The binder covers a mostly helical surface on Asr7657, a protein from Nostocales. The site runs from a loop near the target's N-terminus, along a helix face rich in isoleucine, to a more polar patch further along the chain.

Target sequence: MTYMTSIERIGRAQAIQESIAEVLEARFNQVTLELIEQVNKIYELDKLKQLLRRASITESISEFGQQLSQENTDT

Starting design, a 92-residue minibinder: SNVSDEELKFAVRVILQVFINEAKVRGDKDAEEKIAKLEEKRESLLSQVPKDQELVLESLLEFLEKNKNFIDPKVFKDLKQDTEQMLEEVRQ

The two are predicted to dock like this:
């Protein structure tokens, strides 16, 4: 168990990445490869959970994409 | 062995999905072919888990090293470290 801590975290991240894409497609009937690529670069679970919540309430794909750009840039 | 077959199967699935994910995201014209090869590798390794756990882990490490340039270096490091630890547990 202790030897799989990173593998377990990465597996959880993969599930959340998939959920974000599913929510956006369900709400807006589309998701771009660029957006999927940006989401799939994120492995921090707290950030992914935040993005999933955001995907559920965002008004548009464009608004969500701006949130992704913020996550990929240090400020 | 000190590693269960289910734990090793989980590791195989997570590791190969990292590369499948990357291939899907890049969307190259040969992406479907690359994904099919990765899925075939996953199924081959999964079938070998109950037969030879050490061979599966050695194959995963070789795969990771050969393909490390296709994934995030931090992800590669994490996957390699866990895989090496599992291999040590199997060899105990």
């Amino acid at each position: 168990m202790t030897y799989m801590t990173s593998i377990e975290r990465i597996g959880r991240a993969q599930a959340i990445q998939e959920s974000i894409a599913e929510v956006l497609e369900a709400r807006f009937n589309q998701v771009t490869l660029e957006l999927i690529e940006q989401v799939n670069k994120i492995y921090e679970l707290d950030k992914l959970k935040q993005l999933l919540r955001r995907a559920s309430i965002t008004e548009s794909i464009s608004e969500f994409g701006q949130q992704l750009s913020q996550e990929n840039t240090d400020t | 062995s000190n590693v269960s077959d289910e734990e090793l199967k989980f590791a195989v699935r997570v590791i190969l999905q990292v590369f499948i994910n990357e291939a899907k995201v890049r969307g190259d014209k040969d992406a479907e072919e690359k994904i099919a090869k990765l899925e075939e590798k996953r199924e081959s390794l999964l079938s070998q888990v109950p037969k030879d756990q050490e061979l599966v882990l050695e194959s995963l490490l070789e795969f990771l090293e050969k393909n490390k340039n296709f994934i995030d270096p931090k992800v590669f490091k994490d996957l390699k470290q866990d895989t090496e630890q599992m291999l040590e547990e199997v060899r105990q």

All structures and binding outcomes here are computed predictions, with no assay behind them. Each mutant is built on the best design so far, the template, and compared with it.

## Mutant 1: V14E/V18L

In binder helix 1, Val14 sits against target Ile7, Ile10 and Gly11, with a backbone hydrogen bond to Gln14, while binder Val18 only grazes the surface. The mutant is a poorer predicted binder. Leu18 reaches target Gln14, but Glu14 keeps only target Ile7, probably because a carboxylate suits this nonpolar patch badly.

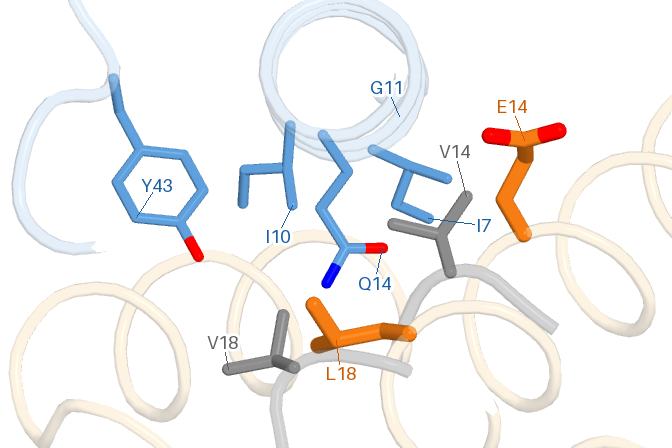
V14E/V18L is shown with old side chains in gray, new ones in orange, and target Ile7, Ile10, Gly11, Gln14 and Tyr43 in blue. These views use one predicted model apiece and draw its polar contacts as dashes; a bond that most other predictions lack is treated as absent in the text.

## Mutant 2: V14N/K74N

The same valine on the isoleucine patch becomes asparagine, as does Lys74, which has no stable contact from binder helix 4. The modelled interface deteriorates sharply, leaving no reliable placement for the binder. Burying a polar amide at position 14 is the likelier cause.

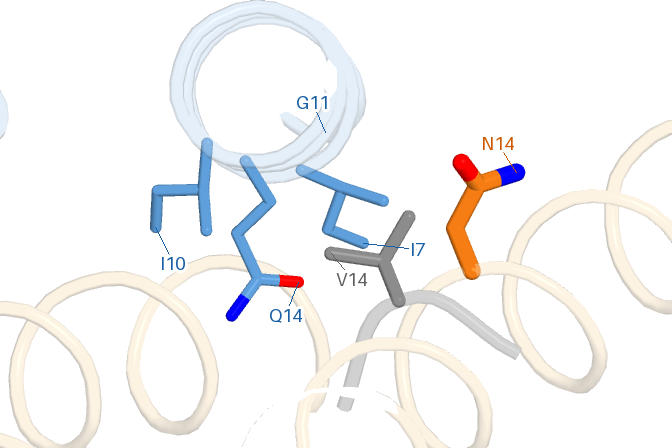
V14N is shown beside target Ile7, Ile10, Gly11 and Gln14.

## Mutant 3: V18K/I71L

Binder Val18 brushes target Ile10, Gln14 and Tyr43; Ile71, in a binder loop, has no lasting partner. The prediction hardly moves, so the template stays. Lys18 hydrogen-bonds to target Tyr43 and Gln14, but packing lost at binder Gln17 and Val25 may cancel the gain.

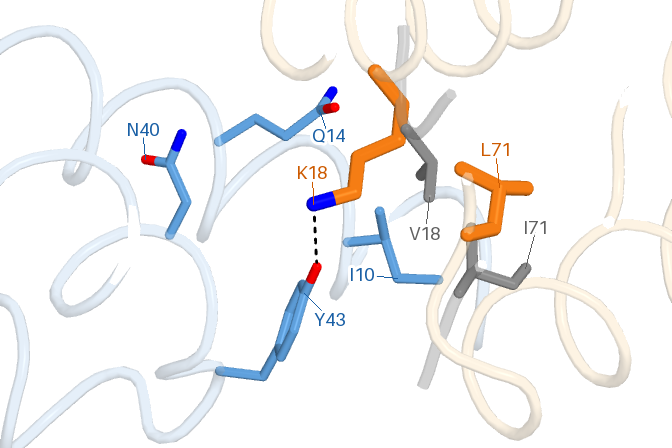
V18K/I71L appears with target Ile10, Gln14, Asn40 and Tyr43.

## Mutant 4: A11L/Q17D

Both changes are in binder helix 1, where Ala11 rests on target Ile7 and Gln17 on target Gln14. The calculation strongly disfavors the pair and finds no dependable pose. Leucine may be too large for alanine's space, though the aspartate could also contribute.

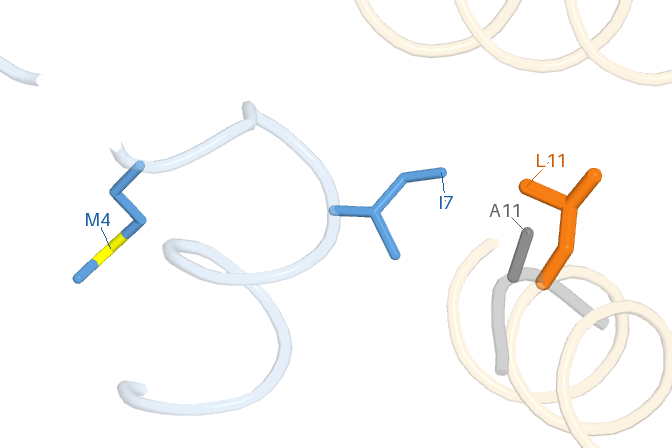
A11L is drawn with target Met4 and Ile7.

## Mutant 5: D82Y/Q85M

Asp82, in binder helix 4, hydrogen-bonds to the backbone of target Thr5, Ser6 and Ile7, and binder Gln85 leans on target Tyr3. This mutant comes out behind in the prediction. Met85 still meets that tyrosine, but Tyr82 merely touches target Ile7. The aspartate probably caps the exposed backbone NH groups at the start of the target helix, a job tyrosine is poorly shaped for.

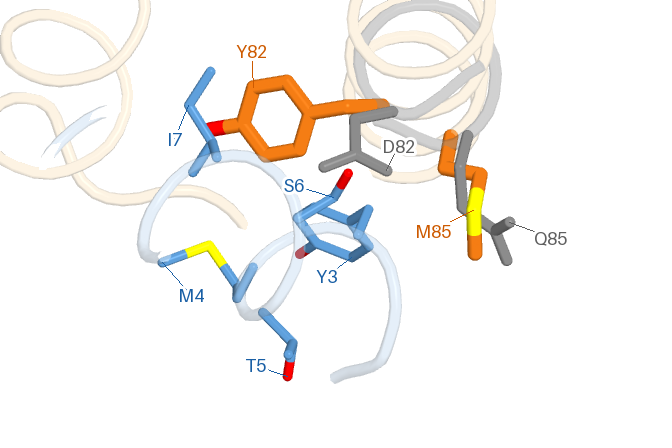
D82Y/Q85M is shown along target Tyr3 through Ile7.

## Mutant 6: Q17N/D82E

Binder Gln17, which lies on target Gln14, gets shorter, while the backbone-bonding Asp82 gets longer. The result underperforms in silico. Asn17 scarcely reaches its partner, and Glu82 touches target Thr5 and Ile7 without the hydrogen bonds. This suggests that capping takes a particular length as well as a negative charge.

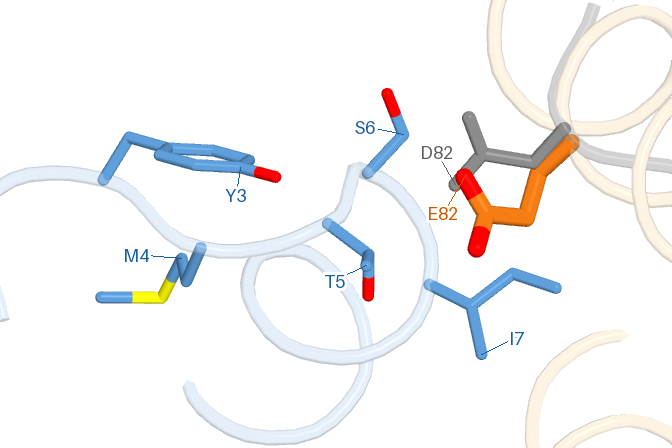
D82E appears with target Tyr3 through Ile7.

## Mutant 7: N2F/E7T

Binder Asn2 skims target Tyr3 from a loop, while Glu7 in binder helix 1 hydrogen-bonds to that tyrosine and touches target Met4. The calculation has no real preference, and neither change is kept. Phe2 finds no stable partner. Thr7 loses the hydrogen bond but retains target Met4, so that bond appears dispensable here.

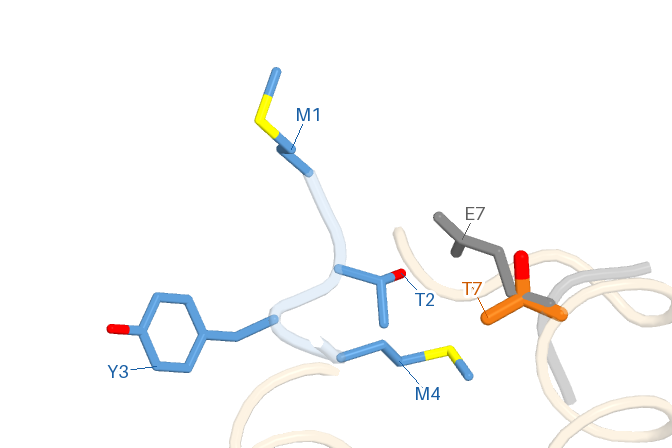
E7T is drawn beside target Met1 through Met4.

## Mutant 8: V14I/V75S

Binder Val14 gains a carbon on the isoleucine patch, and binder Val75, which meets target Tyr43 from helix 4, becomes serine. This is a much poorer predicted binder. Ile14 keeps the packing but not the backbone hydrogen bond, and Ser75 lets go of the tyrosine. Crowding at 14, lost nonpolar contact at 75, or both could be responsible.

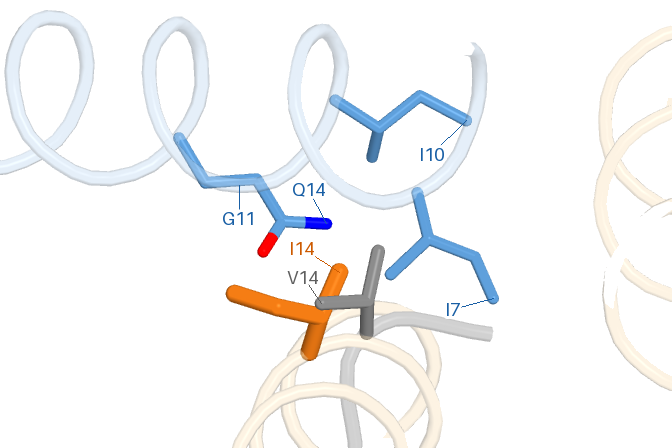
V14I is shown with target Ile7, Ile10, Gly11 and Gln14.

## Mutant 9: N21L/D78T

In binder helix 1, Asn21 lightly contacts target Gln17 and Asn40; in helix 4, binder Asp78 touches target Ser6 and forms a salt bridge with Arg9. The mutant falls far behind in the prediction, with no trustworthy pose. Threonine cannot make that salt bridge, a plausible cause, although the leucine's effect is not separated.

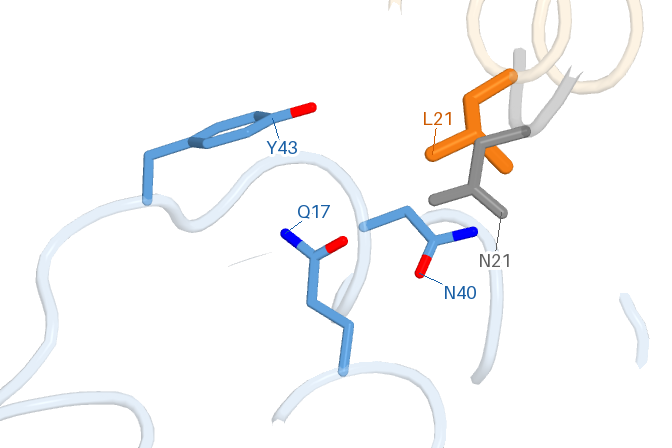
N21L appears near target Gln17, Asn40 and Tyr43.

## Mutant 10: L16F/E39K

Neither binder Leu16 in helix 1 nor Glu39 in helix 2 engages the target consistently. Predicted binding is essentially unchanged, and the template stands. The new side chains make no stable contact either, which probably explains the indifference.

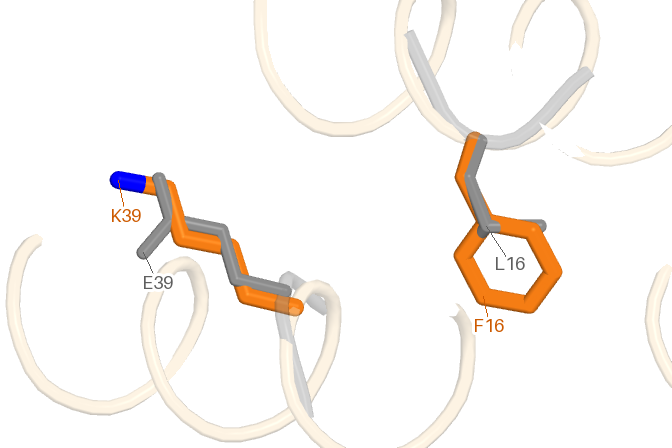
L16F/E39K is shown with no target residue near enough to draw.

## Mutant 11: V25T/E89I

Val25 in binder helix 1 lies against target Ile36, Glu37 and Asn40, and Glu89 in binder helix 4 against target Tyr3. The modelled interface improves, and this becomes the template. Thr25 now meets target Glu37 and Lys41, while Ile89 stays on the tyrosine. A small hydroxyl may suit those charged neighbors, and isoleucine the aromatic ring, but neither change can be credited alone.

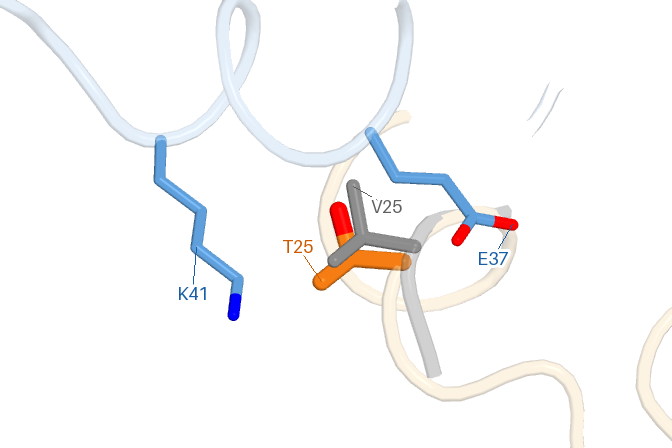
V25T is shown with target Glu37 and Lys41, the old binder overlaid on the new pose.

## Mutant 12: F10Y/S47A

Phe10 in binder helix 1 covers target Met4, Ile7 and Glu8, whereas Ser47 in binder helix 2 has no regular contact. The mutant ties in silico and is not adopted. Tyr10 keeps the same partners, so the extra hydroxyl seems to be tolerated.

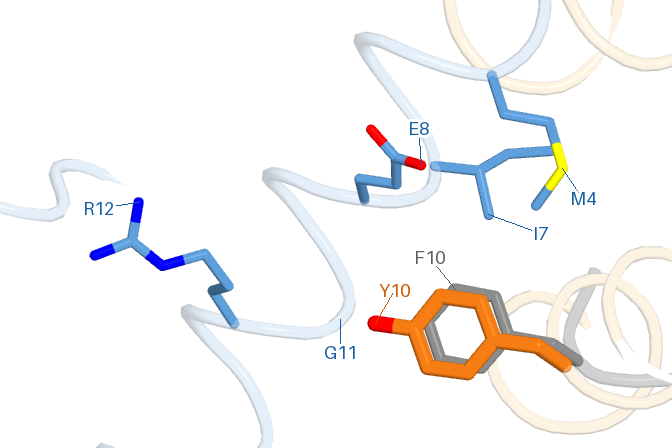
F10Y is drawn with target Met4, Ile7, Glu8, Gly11 and Arg12.

## Mutant 13: E7M/D78H

This replaces binder Glu7, hydrogen-bonded to target Tyr3, and binder Asp78, paired with target Arg9. The calculation disfavors it. Met7 still lies on target Tyr3 and Met4, and His78 on target Ser6, but both polar links disappear. Since E7T gives up the hydrogen bond without evident cost, the salt bridge is the stronger suspect.

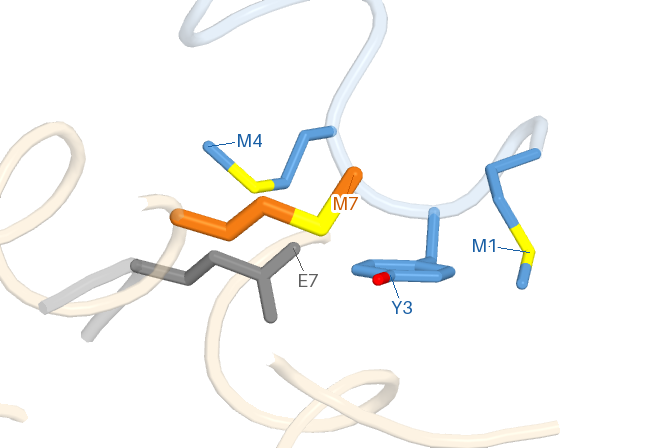
E7M appears beside target Met1, Tyr3 and Met4.

## Mutant 14: N2T/V14W

In this template, binder Asn2 makes a backbone hydrogen bond with target Tyr3, and binder Val14 still nestles against target Ile7, Ile10 and Gly11. The mutant underperforms badly in silico and cannot be placed with confidence. Tryptophan is probably too bulky where the helices approach so closely.

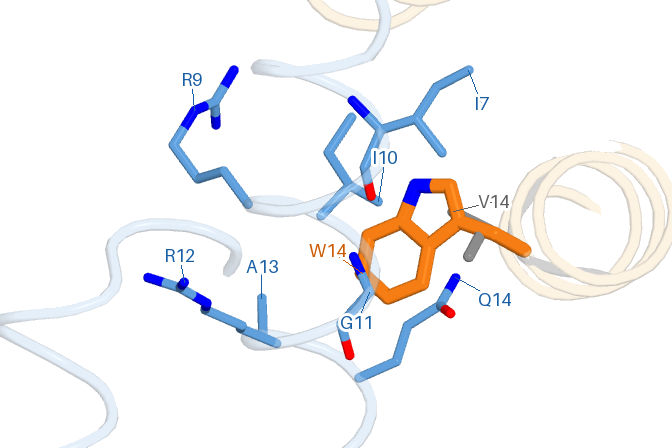
V14W is overlaid on the earlier pose, with target Ile7 and Arg9 through Gln14.

## Mutant 15: F10Y/A11L

Binder neighbors Phe10 and Ala11 both touch target Ile7. Changing them together gives a far poorer predicted binder, with no settled pose. F10Y is tolerated in mutant 12, while A11L also features in the collapse of mutant 4, pointing to a lack of room at position 11.

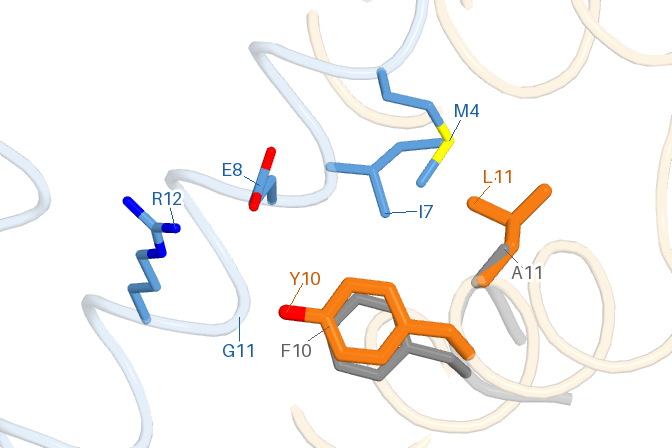
F10Y/A11L is shown with target Met4, Ile7, Glu8, Gly11 and Arg12.

## Mutant 16: F10Y/Q85N

Binder Phe10, over target Met4, Ile7 and Glu8, gains a hydroxyl, while binder Gln85, on target Tyr3, is shortened. The prediction comes out level, leaving the template as it is. Tyr10 holds its contacts and Asn85 almost loses the target tyrosine, suggesting that position 85 contributes little.

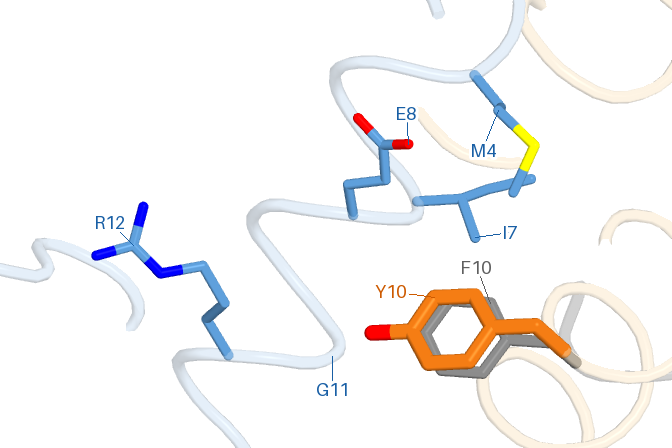
F10Y appears among target Met4, Ile7, Glu8, Gly11 and Arg12.

## Mutant 17: F10L/T25R

Leucine replaces that same phenylalanine, and arginine replaces binder Thr25 next to target Glu37 and Lys41. The modelled interface deteriorates. Leu10 keeps target Met4 and Ile7 but misses Glu8, and Arg25 touches target Glu37 without forming a salt bridge. The lost ring, the added bulk at 25, or both may be to blame.

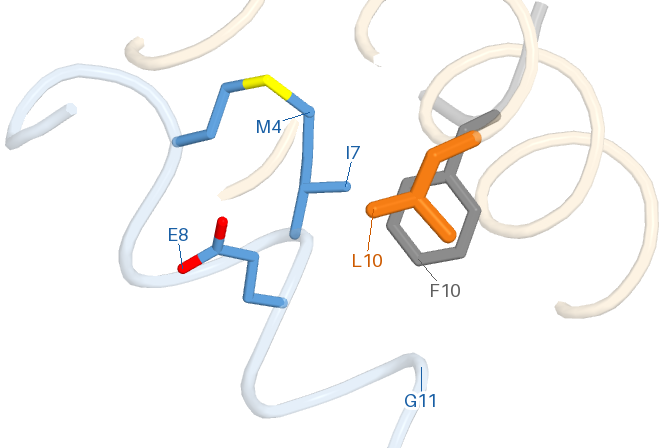
F10L is drawn with target Met4, Ile7, Glu8 and Gly11.

## Mutant 18: E7L/T25Y

Binder Glu7 contacts target Tyr3 and Met4, and binder Thr25 contacts target Glu37 and Lys41. This pair comes out behind in the prediction. Leu7 preserves the packing without the hydrogen bond, while Tyr25 shifts to target Ile36 and Asn40. Binder Glu22 also ends up near target Glu37, so repulsion may add to the cost of fitting a large ring.

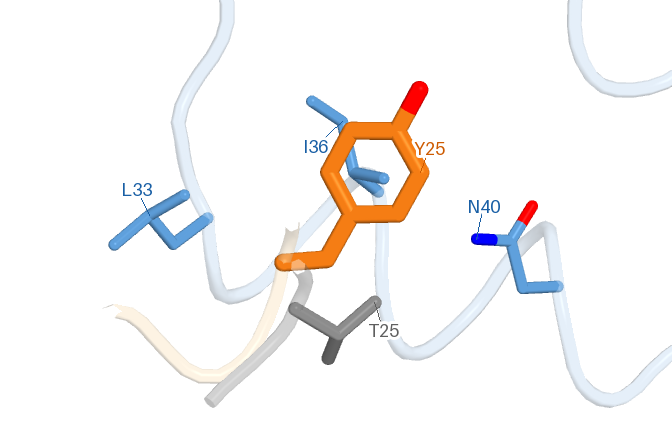
T25Y is shown with target Leu33, Ile36 and Asn40, the old binder overlaid on the new pose.

## Mutant 19: F10Y/E22K

Binder Phe10 lies on target Met4, Ile7 and Glu8; Glu22, further along binder helix 1, has no persistent partner. The calculation favors this mutant, and both changes are kept. Tyr10 retains target Ile7 and Glu8, and Lys22 makes no stable contact, so the contacts do not explain the gain. Because F10Y is neutral in mutants 12 and 16, relief of repulsion near target Glu37 is a reasonable guess, but E22K is never tested alone.

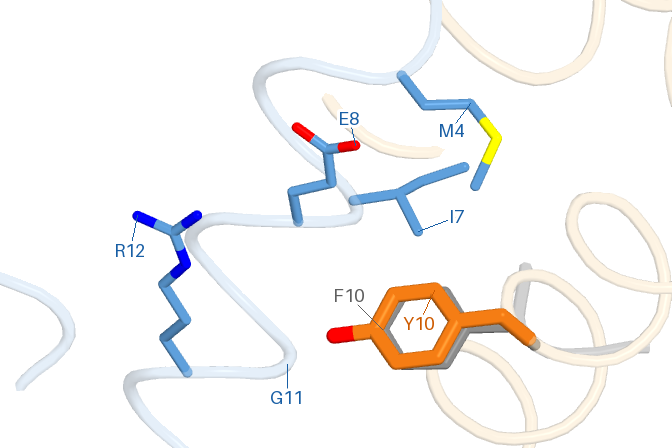
F10Y is shown beside target Met4, Ile7, Glu8, Gly11 and Arg12.

## What the predictions favor

Mutant 19 is the best design overall, carrying F10Y/E22K/V25T/E89I. It is a far better predicted binder than the starting design, with a confidently modelled interface.

Final sequence: SNVSDEELKYAVRVILQVFINKAKTRGDKDAEEKIAKLEEKRESLLSQVPKDQELVLESLLEFLEKNKNFIDPKVFKDLKQDTEQMLEIVRQ

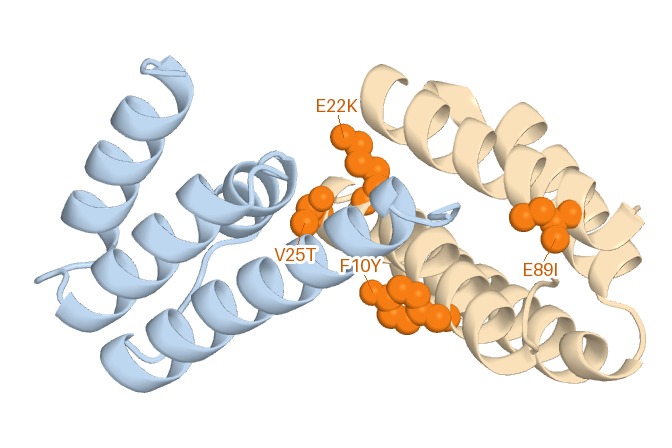
The whole complex shows the target in pale blue, the binder in pale orange, and side chains that differ from the start as orange spheres.

The predictions favor a close fit between binder helix 1 and target Ile7, Ile10 and Gly11: an aromatic ring at binder position 10, alanine at 11 and valine at 14. On binder helix 4, they favor Asp82 to cap the target helix, Asp78 to pair with target Arg9, and probably a nonpolar residue at 75 against target Tyr43. At the edges, the preferred binder combines a small polar Thr25, Lys22 in place of an acid, and a nonpolar Ile89 on target Tyr3.

Since the changes come in pairs, these assignments remain inferences. They argue against polar or larger side chains at binder position 14, bulk at 11 or 25, removing the charge at 78, and replacing Asp82, even with glutamate.